Scientist: Let's start with the two chains. The target is an immunoglobulin V-set domain-containing protein from a carnivoran, and the binder is a nanobody.
Target: MLGFYFLGHSFICQKAEVRGPEGGTLTAYCKYTSGWESYKKWWCRGKHWNSCRILVKTTGSERLMKKGQASIQDDHGIRTINMTLEELRRDDADTYRCGIEKTGKDLGYKFSVIIDPGRGPPP
Starting binder: EVQLVESGGGLVQAGESLRLSCAASGSIDSQALFGWYRQPPGKQREGVAAIIDGESTTYAESVKGRFAISKANAKNTVYLQMNSLRPEDTAVYYCKVPQSIVSYWGQGTQVTVSS

Backbone model:
Amino acid sequence: MLGFYFLGHSFICQKAEVRGPEGGTLTAYCKYTSGWESYKKWWCRGKHWNSCRILVKTTGSERLMKKGQASIQDDHGIRTINMTLEELRRDDADTYRCGIEKTGKDLGYKFSVIIDPGRGPPP
Amino acid sequence: EVQLVESGGGLVQAGESLRLSCAASGSIDSQALFGWYRQPPGKQREGVAAIIDGESTTYAESVKGRFAISKANAKNTVYLQMNSLRPEDTAVYYCKVPQSIVSYWGQGTQVTVSS
């Protein structure tokens, strides 16, 4: 596996699999290498690159951006993208990607989201 | 509710080392990010180092190679080992846990590095 910084476009996520509880909030992190701080960051939902639906993007700044239940915030100092999905439901389980918008093909990293049964209110 | 208490700050001379501690109490996600941030005099708070899920680390470029973040697995305690300190490292150092849309911060510990 060559998930490291070579040529300055390396994009290293923490885990291939991230878990969140039903009814709660999922938090995921993606690390990037030096040089990408001012680029727009995004995350999307979908198994295939060409059909992955963008949930929300940053503006290149560290401002928290939120659209619906999804949010994203970039921390330039530690080069980490913080992504959240609120009010989780079982059907939020899917493949997601985080990425960096650039000239040409974007950089991206795929991860799975698993929804654990929450406190389980009785049906 | 999460409470964070930093300790280990002080006055040292350039080139010396300090070890900061952040003790966390309360309900913390097992996948939590623990971050060290600092606010230099007259400047905005900036990220210094983070450890995610007790394993994966990241550092600001200005401290890379000099600072090391680690976590004590059983104690919910995160450390920042600061070596080769410089006057520009003078700041109030804060521990942060961004958990969901809520971030928990400690009260801060002062680090002063004299030349």
How does the binder sit?

Colleague: Mostly through CDR2, with help from CDR1 and CDR3. Residues are counted straight along each chain, not by an antibody scheme. In CDR2, binder Ile52 rests on target Gln14 and Tyr29, Ala50 and Thr58 lie against Ile78, Asp53 forms a salt bridge with Lys15, and Ser56 hydrogen-bonds to Gln14 and Lys31. The backbones of Thr57 and Tyr59 bond to Lys31 and Arg79. In CDR1, Leu33 covers Tyr29 and Gln31 reaches the backbone of Arg19. In CDR3, Ser100 meets Thr25, Ile101 meets Glu86, and the backbone of Pro98 bonds to Tyr29. All of these structures, and all the outcomes we discuss, are computed predictions; none has been measured.

Scientist: I'll call the running best the template. The first step makes three edits: Leu33Ile in CDR1, with Pro98Val and Ile101Lys in CDR3. What happens?

Colleague: Predicted affinity falls, so the template stays. The model can't place any of the three new residues reliably against Tyr29 or Glu86. A lysine near Glu86 looks sensible on charge, so the contacts don't explain the loss, and the edits can't be separated.

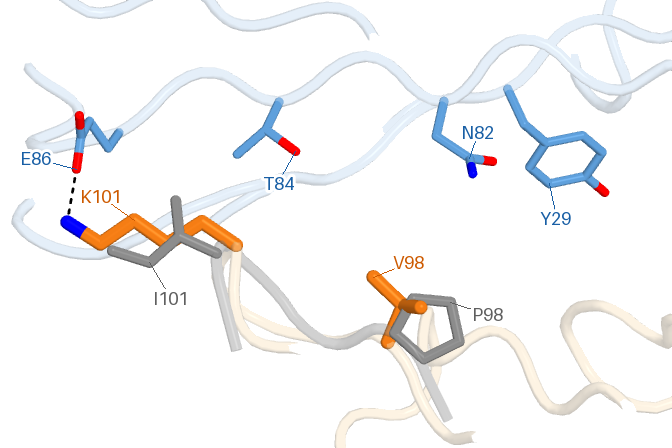
Close-up of Ile101Lys and Pro98Val, with the old side chains gray, the new ones orange, and target residues Tyr29, Asn82, Thr84 and Glu86 blue. Throughout, dashed lines are the polar contacts of just the one model drawn; some don't hold up in repeat predictions, and the text doesn't count them.

Scientist: Next, Ile52Leu in CDR2 with Ser100Lys in CDR3?

Colleague: This step is predicted to weaken binding, and the template is unchanged. Ile52 rested on Gln14 and Tyr29, and Ser100 on Thr25; neither replacement has a dependable position. Leucine is a mild change, so one inference is that the charged lysine suits the spot by Thr25 poorly, but the pair was tested together.

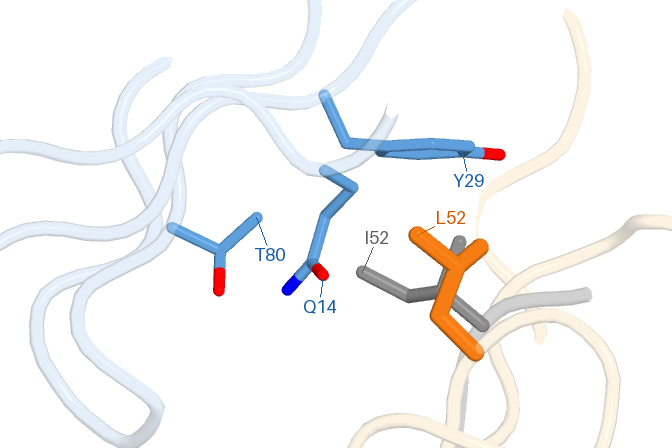
Close-up of Ile52Leu with target residues Gln14, Tyr29 and Thr80.

Scientist: Now a single edit in CDR2, Ala50Ser?

Colleague: Computed binding goes down, and we keep the template. Ala50 lies against Ile78, while the serine's placement is uncertain. Probably its polar hydroxyl is less at home beside that greasy side chain.

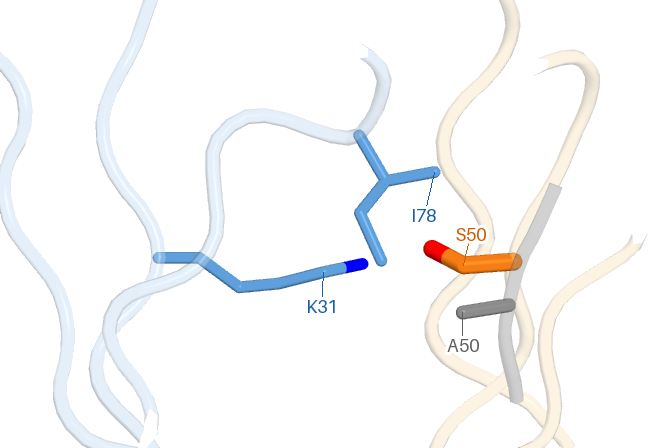
Close-up of Ala50Ser with target residues Lys31 and Ile78.

Scientist: And Leu33Tyr together with Ile52Asn?

Colleague: The pair is predicted to weaken binding, so neither edit is kept. Both original side chains lie on Tyr29, and the model is unsure where either new one goes. Asparagine is polar and offers little greasy surface to Tyr29, which may contribute, though the tyrosine's share is unknown.

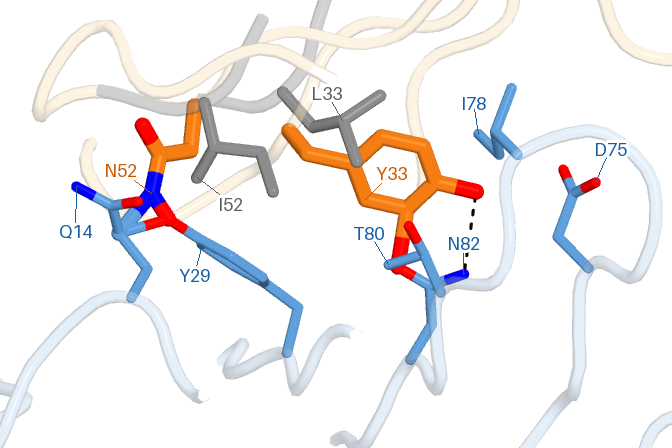
Close-up of Leu33Tyr and Ile52Asn with target residues Gln14, Tyr29, Asp75, Ile78, Thr80 and Asn82.

Scientist: What about Tyr59Trp, alone, at the end of CDR2?

Colleague: Predicted affinity falls, and the template stands. Tyr59 contributes a backbone hydrogen bond to Arg79, which a tryptophan could in principle also make. The contacts therefore don't explain the result; the larger side chain may disturb its surroundings, but that is a guess.

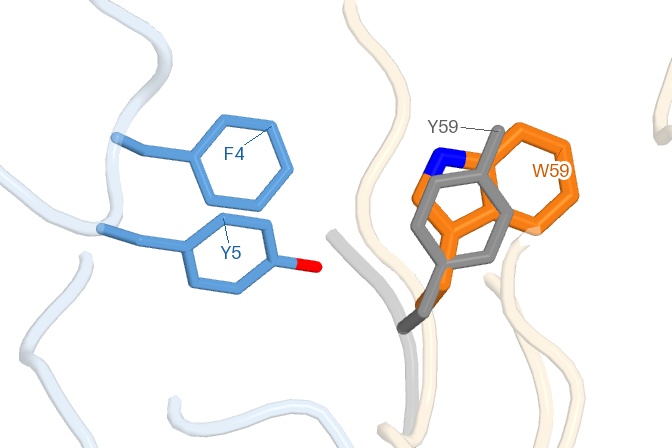
Close-up of Tyr59Trp with target residues Phe4 and Tyr5.

Scientist: Three edits next: Ala50Val and Ser56Arg in CDR2, and Ser100Asp in CDR3?

Colleague: Together they are predicted to weaken binding, and none is carried forward. Ala50 touched Ile78, Ser56 hydrogen-bonded to Gln14 and Lys31, and Ser100 met Thr25; all three successors are poorly defined. Arginine would bring positive charge towards Lys31, a plausible problem, but no single edit can be blamed.

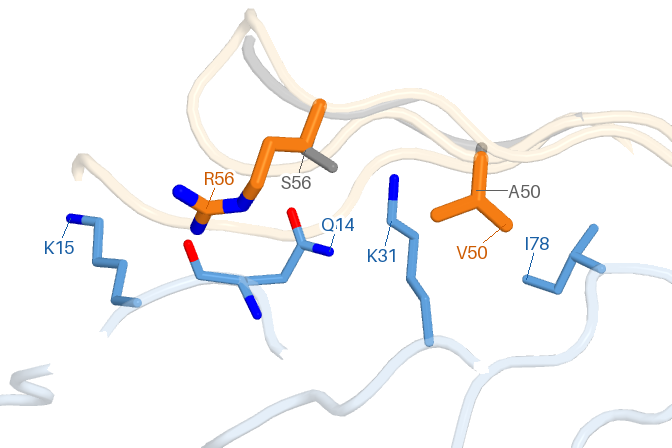
Close-up of Ser56Arg and Ala50Val, the variant laid onto the earlier design's pose, with target residues Gln14, Lys15, Lys31 and Ile78.

Scientist: Then two glycines, Leu33Gly and Ser56Gly?

Colleague: Computed binding goes down again, leaving the template as it was. Glycine has no side chain to cover Tyr29 as Leu33 does, or to hydrogen-bond to Gln14 and Lys31 as Ser56 does. That loss is the likely reason, though the two sites can't be weighed separately.

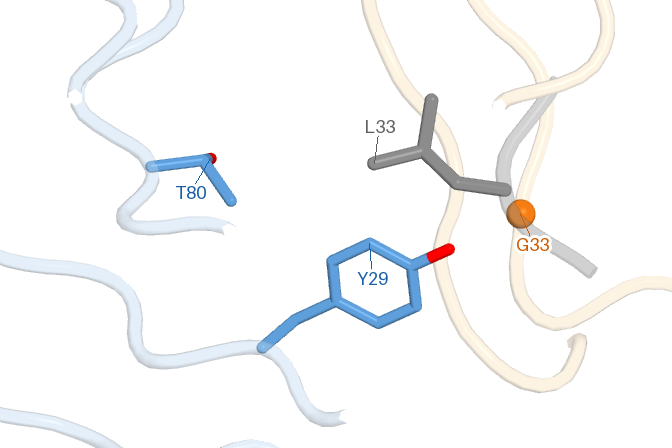
Close-up of Leu33Gly, the variant laid onto the earlier design's pose, with target residues Tyr29 and Thr80.

Scientist: Gln31Glu in CDR1 with Ser100Thr in CDR3?

Colleague: Predicted affinity falls, and the template remains. Gln31 held the backbone of Arg19 and Ser100 sat on Thr25, but the new side chains have no trustworthy placement. A negative charge near Arg19 might seem welcome and threonine resembles serine, so the contacts leave this one unexplained.

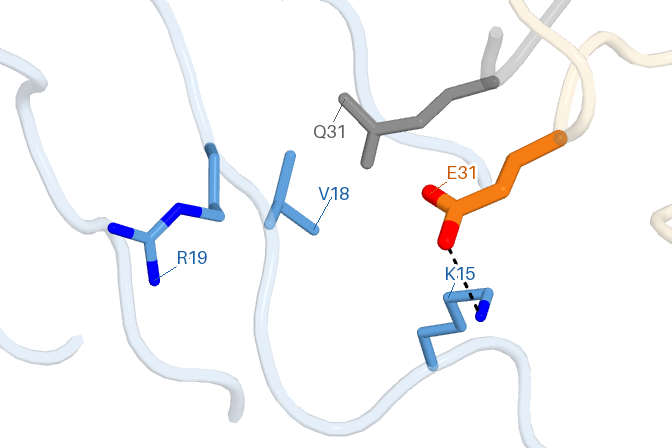
Close-up of Gln31Glu with target residues Lys15, Val18 and Arg19.

Scientist: Two aromatics in CDR2 now, Ile52Tyr and Thr58Phe?

Colleague: This step is predicted to strengthen binding, and both edits enter the template. Tyr52 lies across Gln14, Lys15 and Tyr29, and Phe58 covers Gly77, Ile78 and Arg79. In exchange, Thr58's hydrogen bond to the Ile78 backbone disappears, as do Ser56's to Lys31 and the Tyr59 backbone's to Arg79. The broader aromatic surface probably outweighs those losses, with credit shared between the edits.

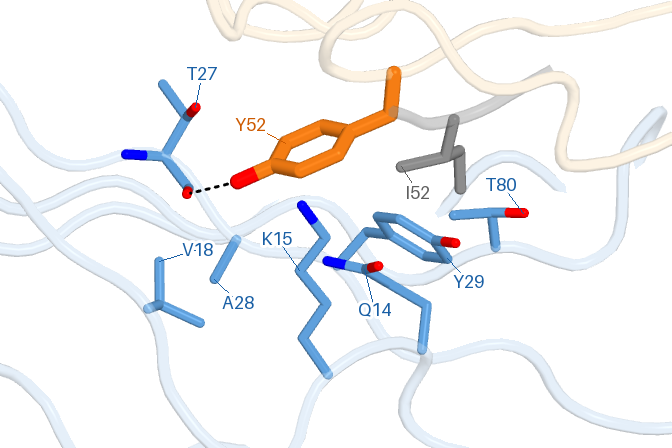
Close-up of Ile52Tyr with target residues Gln14, Lys15, Val18, Thr27, Ala28, Tyr29 and Thr80.

Scientist: From that template, Tyr52Arg, Asp53Asn and Phe58Ala?

Colleague: Predicted affinity falls sharply, so all three are dropped. The template had two aromatic rings on the target and an Asp53 salt bridge with Lys15; the model finds no reliable arrangement for the replacements. Losing the rings and the negative charge together likely explains the drop, but not how much each matters.

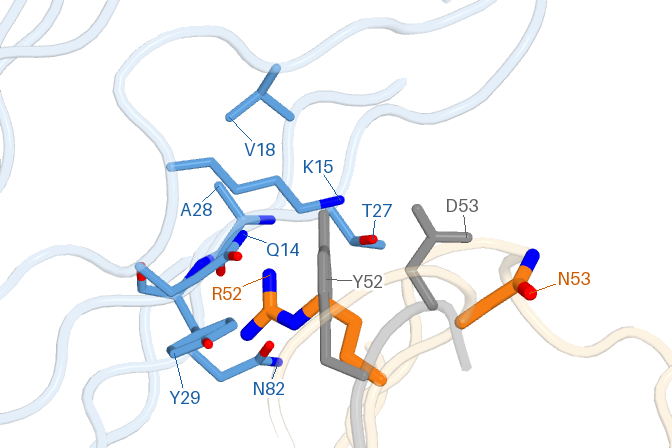
Close-up of Tyr52Arg and Asp53Asn, the variant laid onto the earlier design's pose, with target residues Gln14, Lys15, Val18, Thr27, Ala28, Tyr29 and Asn82.

Scientist: One edit in the CDR2 loop, Gly54Asp?

Colleague: It is predicted to strengthen binding by a large margin, and Asp54 joins the template. Gly54 had no lasting contact, and Asp54 itself only grazes Gln14 and Tyr29. More changes nearby: Tyr52 now lies against Lys31 and hydrogen-bonds to Thr80, and Gln31 bonds to the Arg19 backbone. The direct contacts don't account for so large a gain; a negative charge near Lys15 and Lys31 may help.

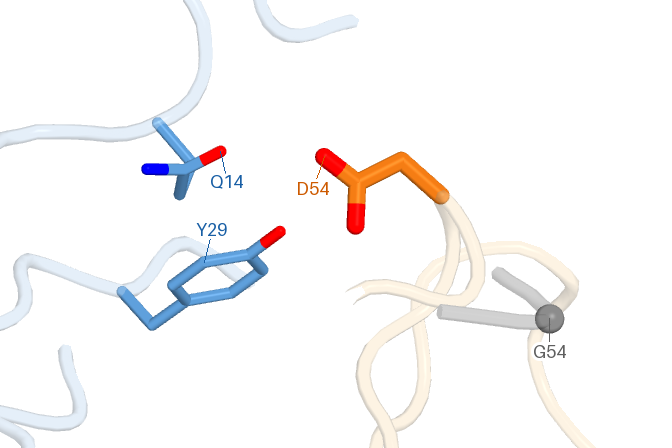
Close-up of Gly54Asp, the old binder laid onto the new pose, with target residues Gln14 and Tyr29.

Scientist: Leu33Ile with Ser100Phe?

Colleague: Computed binding stays about level, so the template is kept. Ile33 covers Tyr29 just as Leu33 did, and position 100 has no lasting contact before or after. Gln31 loses its bond to the Arg19 backbone. Isoleucine and leucine are similarly greasy, which may be why so little changes.

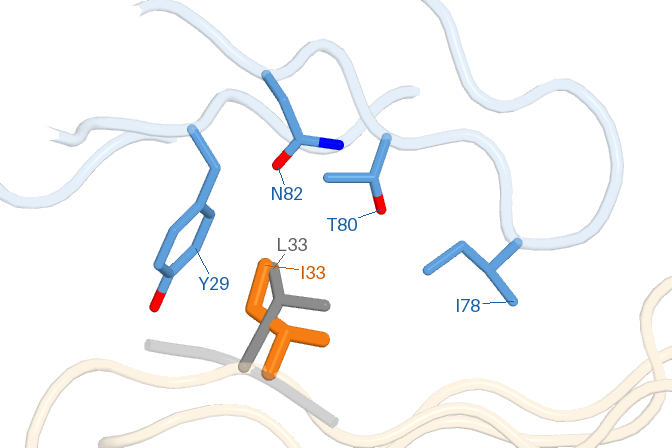
Close-up of Leu33Ile with target residues Tyr29, Ile78, Thr80 and Asn82.

Scientist: Phe34Met in CDR1, Ser56Asp in CDR2 and Pro98Gly in CDR3?

Colleague: Predicted affinity is essentially unchanged, and the edits are not carried forward. Asp56 turns a hydrogen bond to Lys31 into a salt bridge, but Asp53 loses its hydrogen bond to Tyr29. Position 34 has no lasting contact either way, and position 98 only brushes the target. Gains and losses may simply cancel.

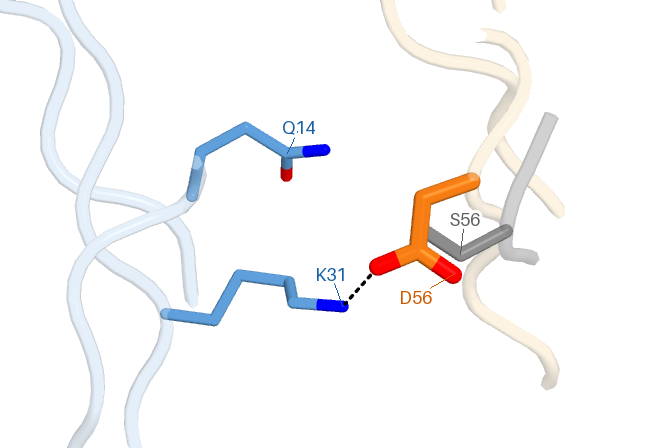
Close-up of Ser56Asp with target residues Gln14 and Lys31.

Scientist: Leu33Ile and Ser100Phe again, now with Ile101Thr?

Colleague: Computed binding goes up, and all three edits enter the template. Phe100 now rests on Thr25 and Thr27, and Thr101 meets Leu64, where Ile101 merely brushed Glu86. Without Ile101Thr the other two made no real difference, so it seems to matter in their company. Perhaps the smaller threonine lets Phe100 settle.

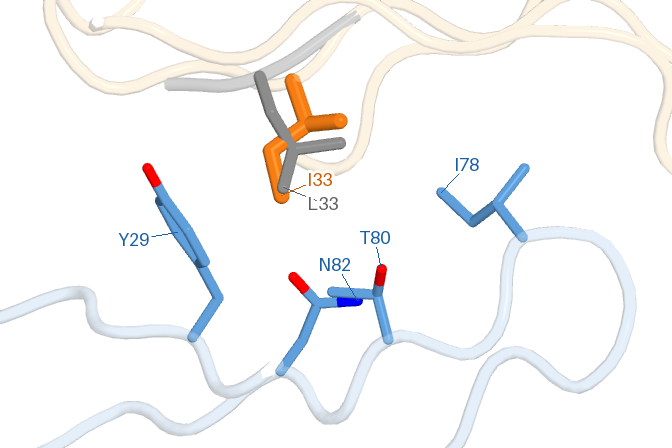
Close-up of Leu33Ile with target residues Tyr29, Ile78, Thr80 and Asn82.

Scientist: Asp53Gln by itself?

Colleague: It is predicted to weaken binding, so Asp53 stays in the template. Aspartate pairs with Lys15 and hydrogen-bonds to Tyr29; glutamine makes only light contact with Gln14 and Lys15. Being neutral, it can't form the salt bridge, the likeliest reason for the loss.

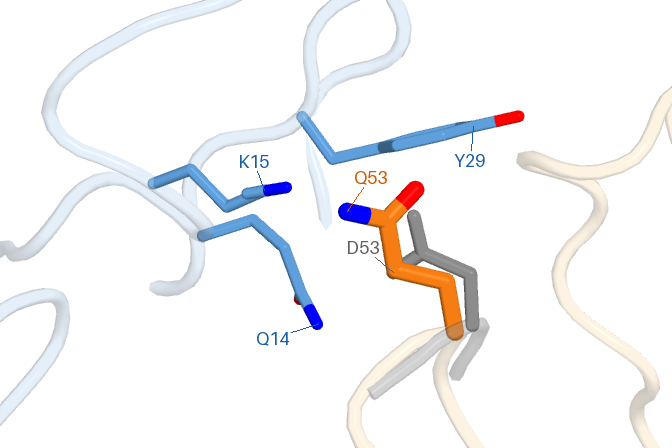
Close-up of Asp53Gln with target residues Gln14, Lys15 and Tyr29.

Scientist: Tyr52Ile, also alone?

Colleague: Predicted affinity drops a long way, and the template keeps Tyr52. That tyrosine lies against Tyr29, Lys31 and Thr80 and hydrogen-bonds to Thr80, whereas the isoleucine can't be placed with confidence. It has neither ring nor hydroxyl, which plausibly explains the fall.

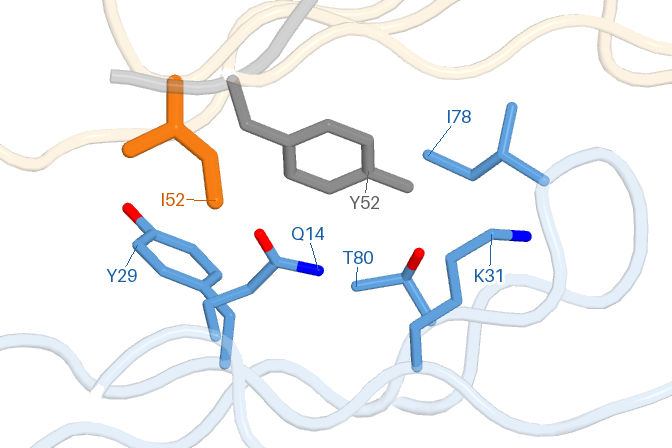
Close-up of Tyr52Ile with target residues Gln14, Tyr29, Lys31, Ile78 and Thr80.

Scientist: Could Asp53Gln work if Ser56Asp comes with it?

Colleague: The pair is predicted to weaken binding, and the template holds. Asp56 gains a salt bridge with Lys31 and Gln53 a hydrogen bond to Thr27, but the Lys15 salt bridge goes. The binder also settles differently, with Phe58 leaving Gly77 and Phe100 leaving Thr25. Negative charge at 56 apparently doesn't replace it at 53.

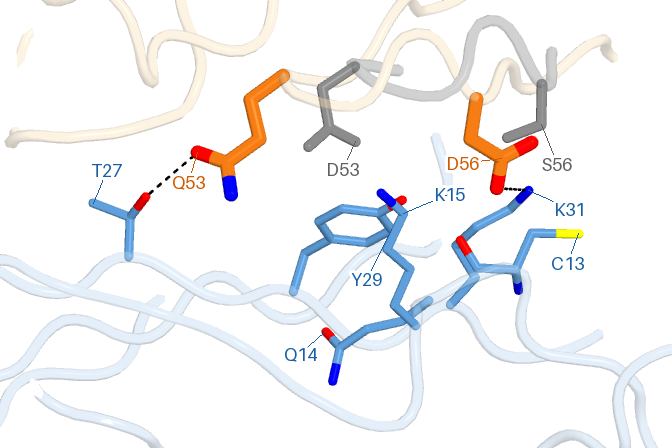
Close-up of Asp53Gln and Ser56Asp with target residues Cys13, Gln14, Lys15, Thr27, Tyr29 and Lys31.

Scientist: And the same pair plus Phe34Met?

Colleague: Predicted affinity falls here too, with no change to the template. Gln53 now lies on Tyr29 and Asp56 pairs with Lys31, yet the Lys15 salt bridge is still missing and Phe100 loses Thr27. Position 34 has no lasting contact either way. The missing charge at 53 again looks the likeliest cause.

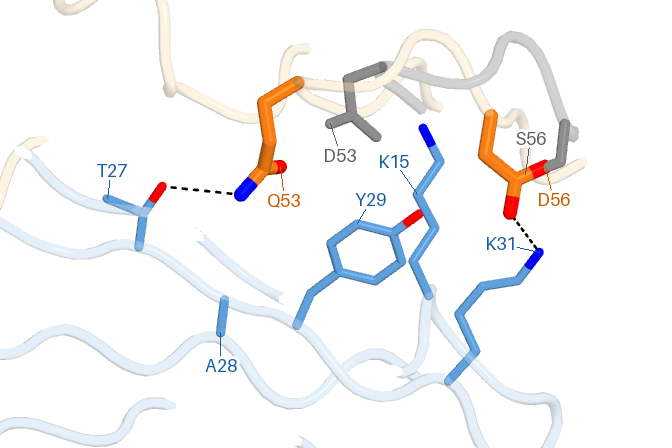
Close-up of Asp53Gln and Ser56Asp with target residues Lys15, Thr27, Ala28, Tyr29 and Lys31.

Scientist: So which design comes out best?

Colleague: The one completed by Leu33Ile, Ser100Phe and Ile101Thr, on top of Ile52Tyr, Thr58Phe and Gly54Asp. Its binding is predicted to be far stronger than the starting design's.
Final binder: EVQLVESGGGLVQAGESLRLSCAASGSIDSQAIFGWYRQPPGKQREGVAAIYDDESTFYAESVKGRFAISKANAKNTVYLQMNSLRPEDTAVYYCKVPQFTVSYWGQGTQVTVSS

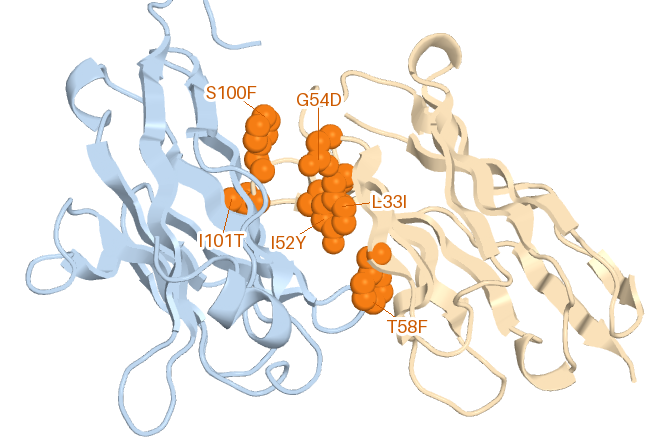
The whole final complex, target pale blue and binder pale orange, with the side chains that differ from the start shown as orange spheres.

Scientist: What does this target want from a binder?

Colleague: The predictions favor a CDR2 that combines aromatic surface with negative charge. Position 52 wants tyrosine, over Tyr29, Lys31 and Thr80; going back to isoleucine is very costly. Position 53 wants aspartate for Lys15, and glutamine falls short. Aspartate at 54 brings a large gain, for reasons the contacts only partly show. Phenylalanine at 58 suits the Gly77 to Arg79 stretch, though it arrived alongside Tyr52.

At 50, keep the small, greasy alanine against Ile78: serine alone weakens predicted binding. Position 33 accepts leucine or isoleucine over Tyr29, while glycine and tyrosine appeared only in losing combinations. In CDR3, phenylalanine at 100 looks useful beside threonine at 101, but not clearly without it. Position 56 can hold serine or perhaps aspartate near Lys31; arginine there is doubtful. Leave Tyr59 alone, and keep Lys96, which forms a salt bridge with Asp75 in the final model. Above all, avoid stripping the aromatic surface from 52 or the negative charge from 53.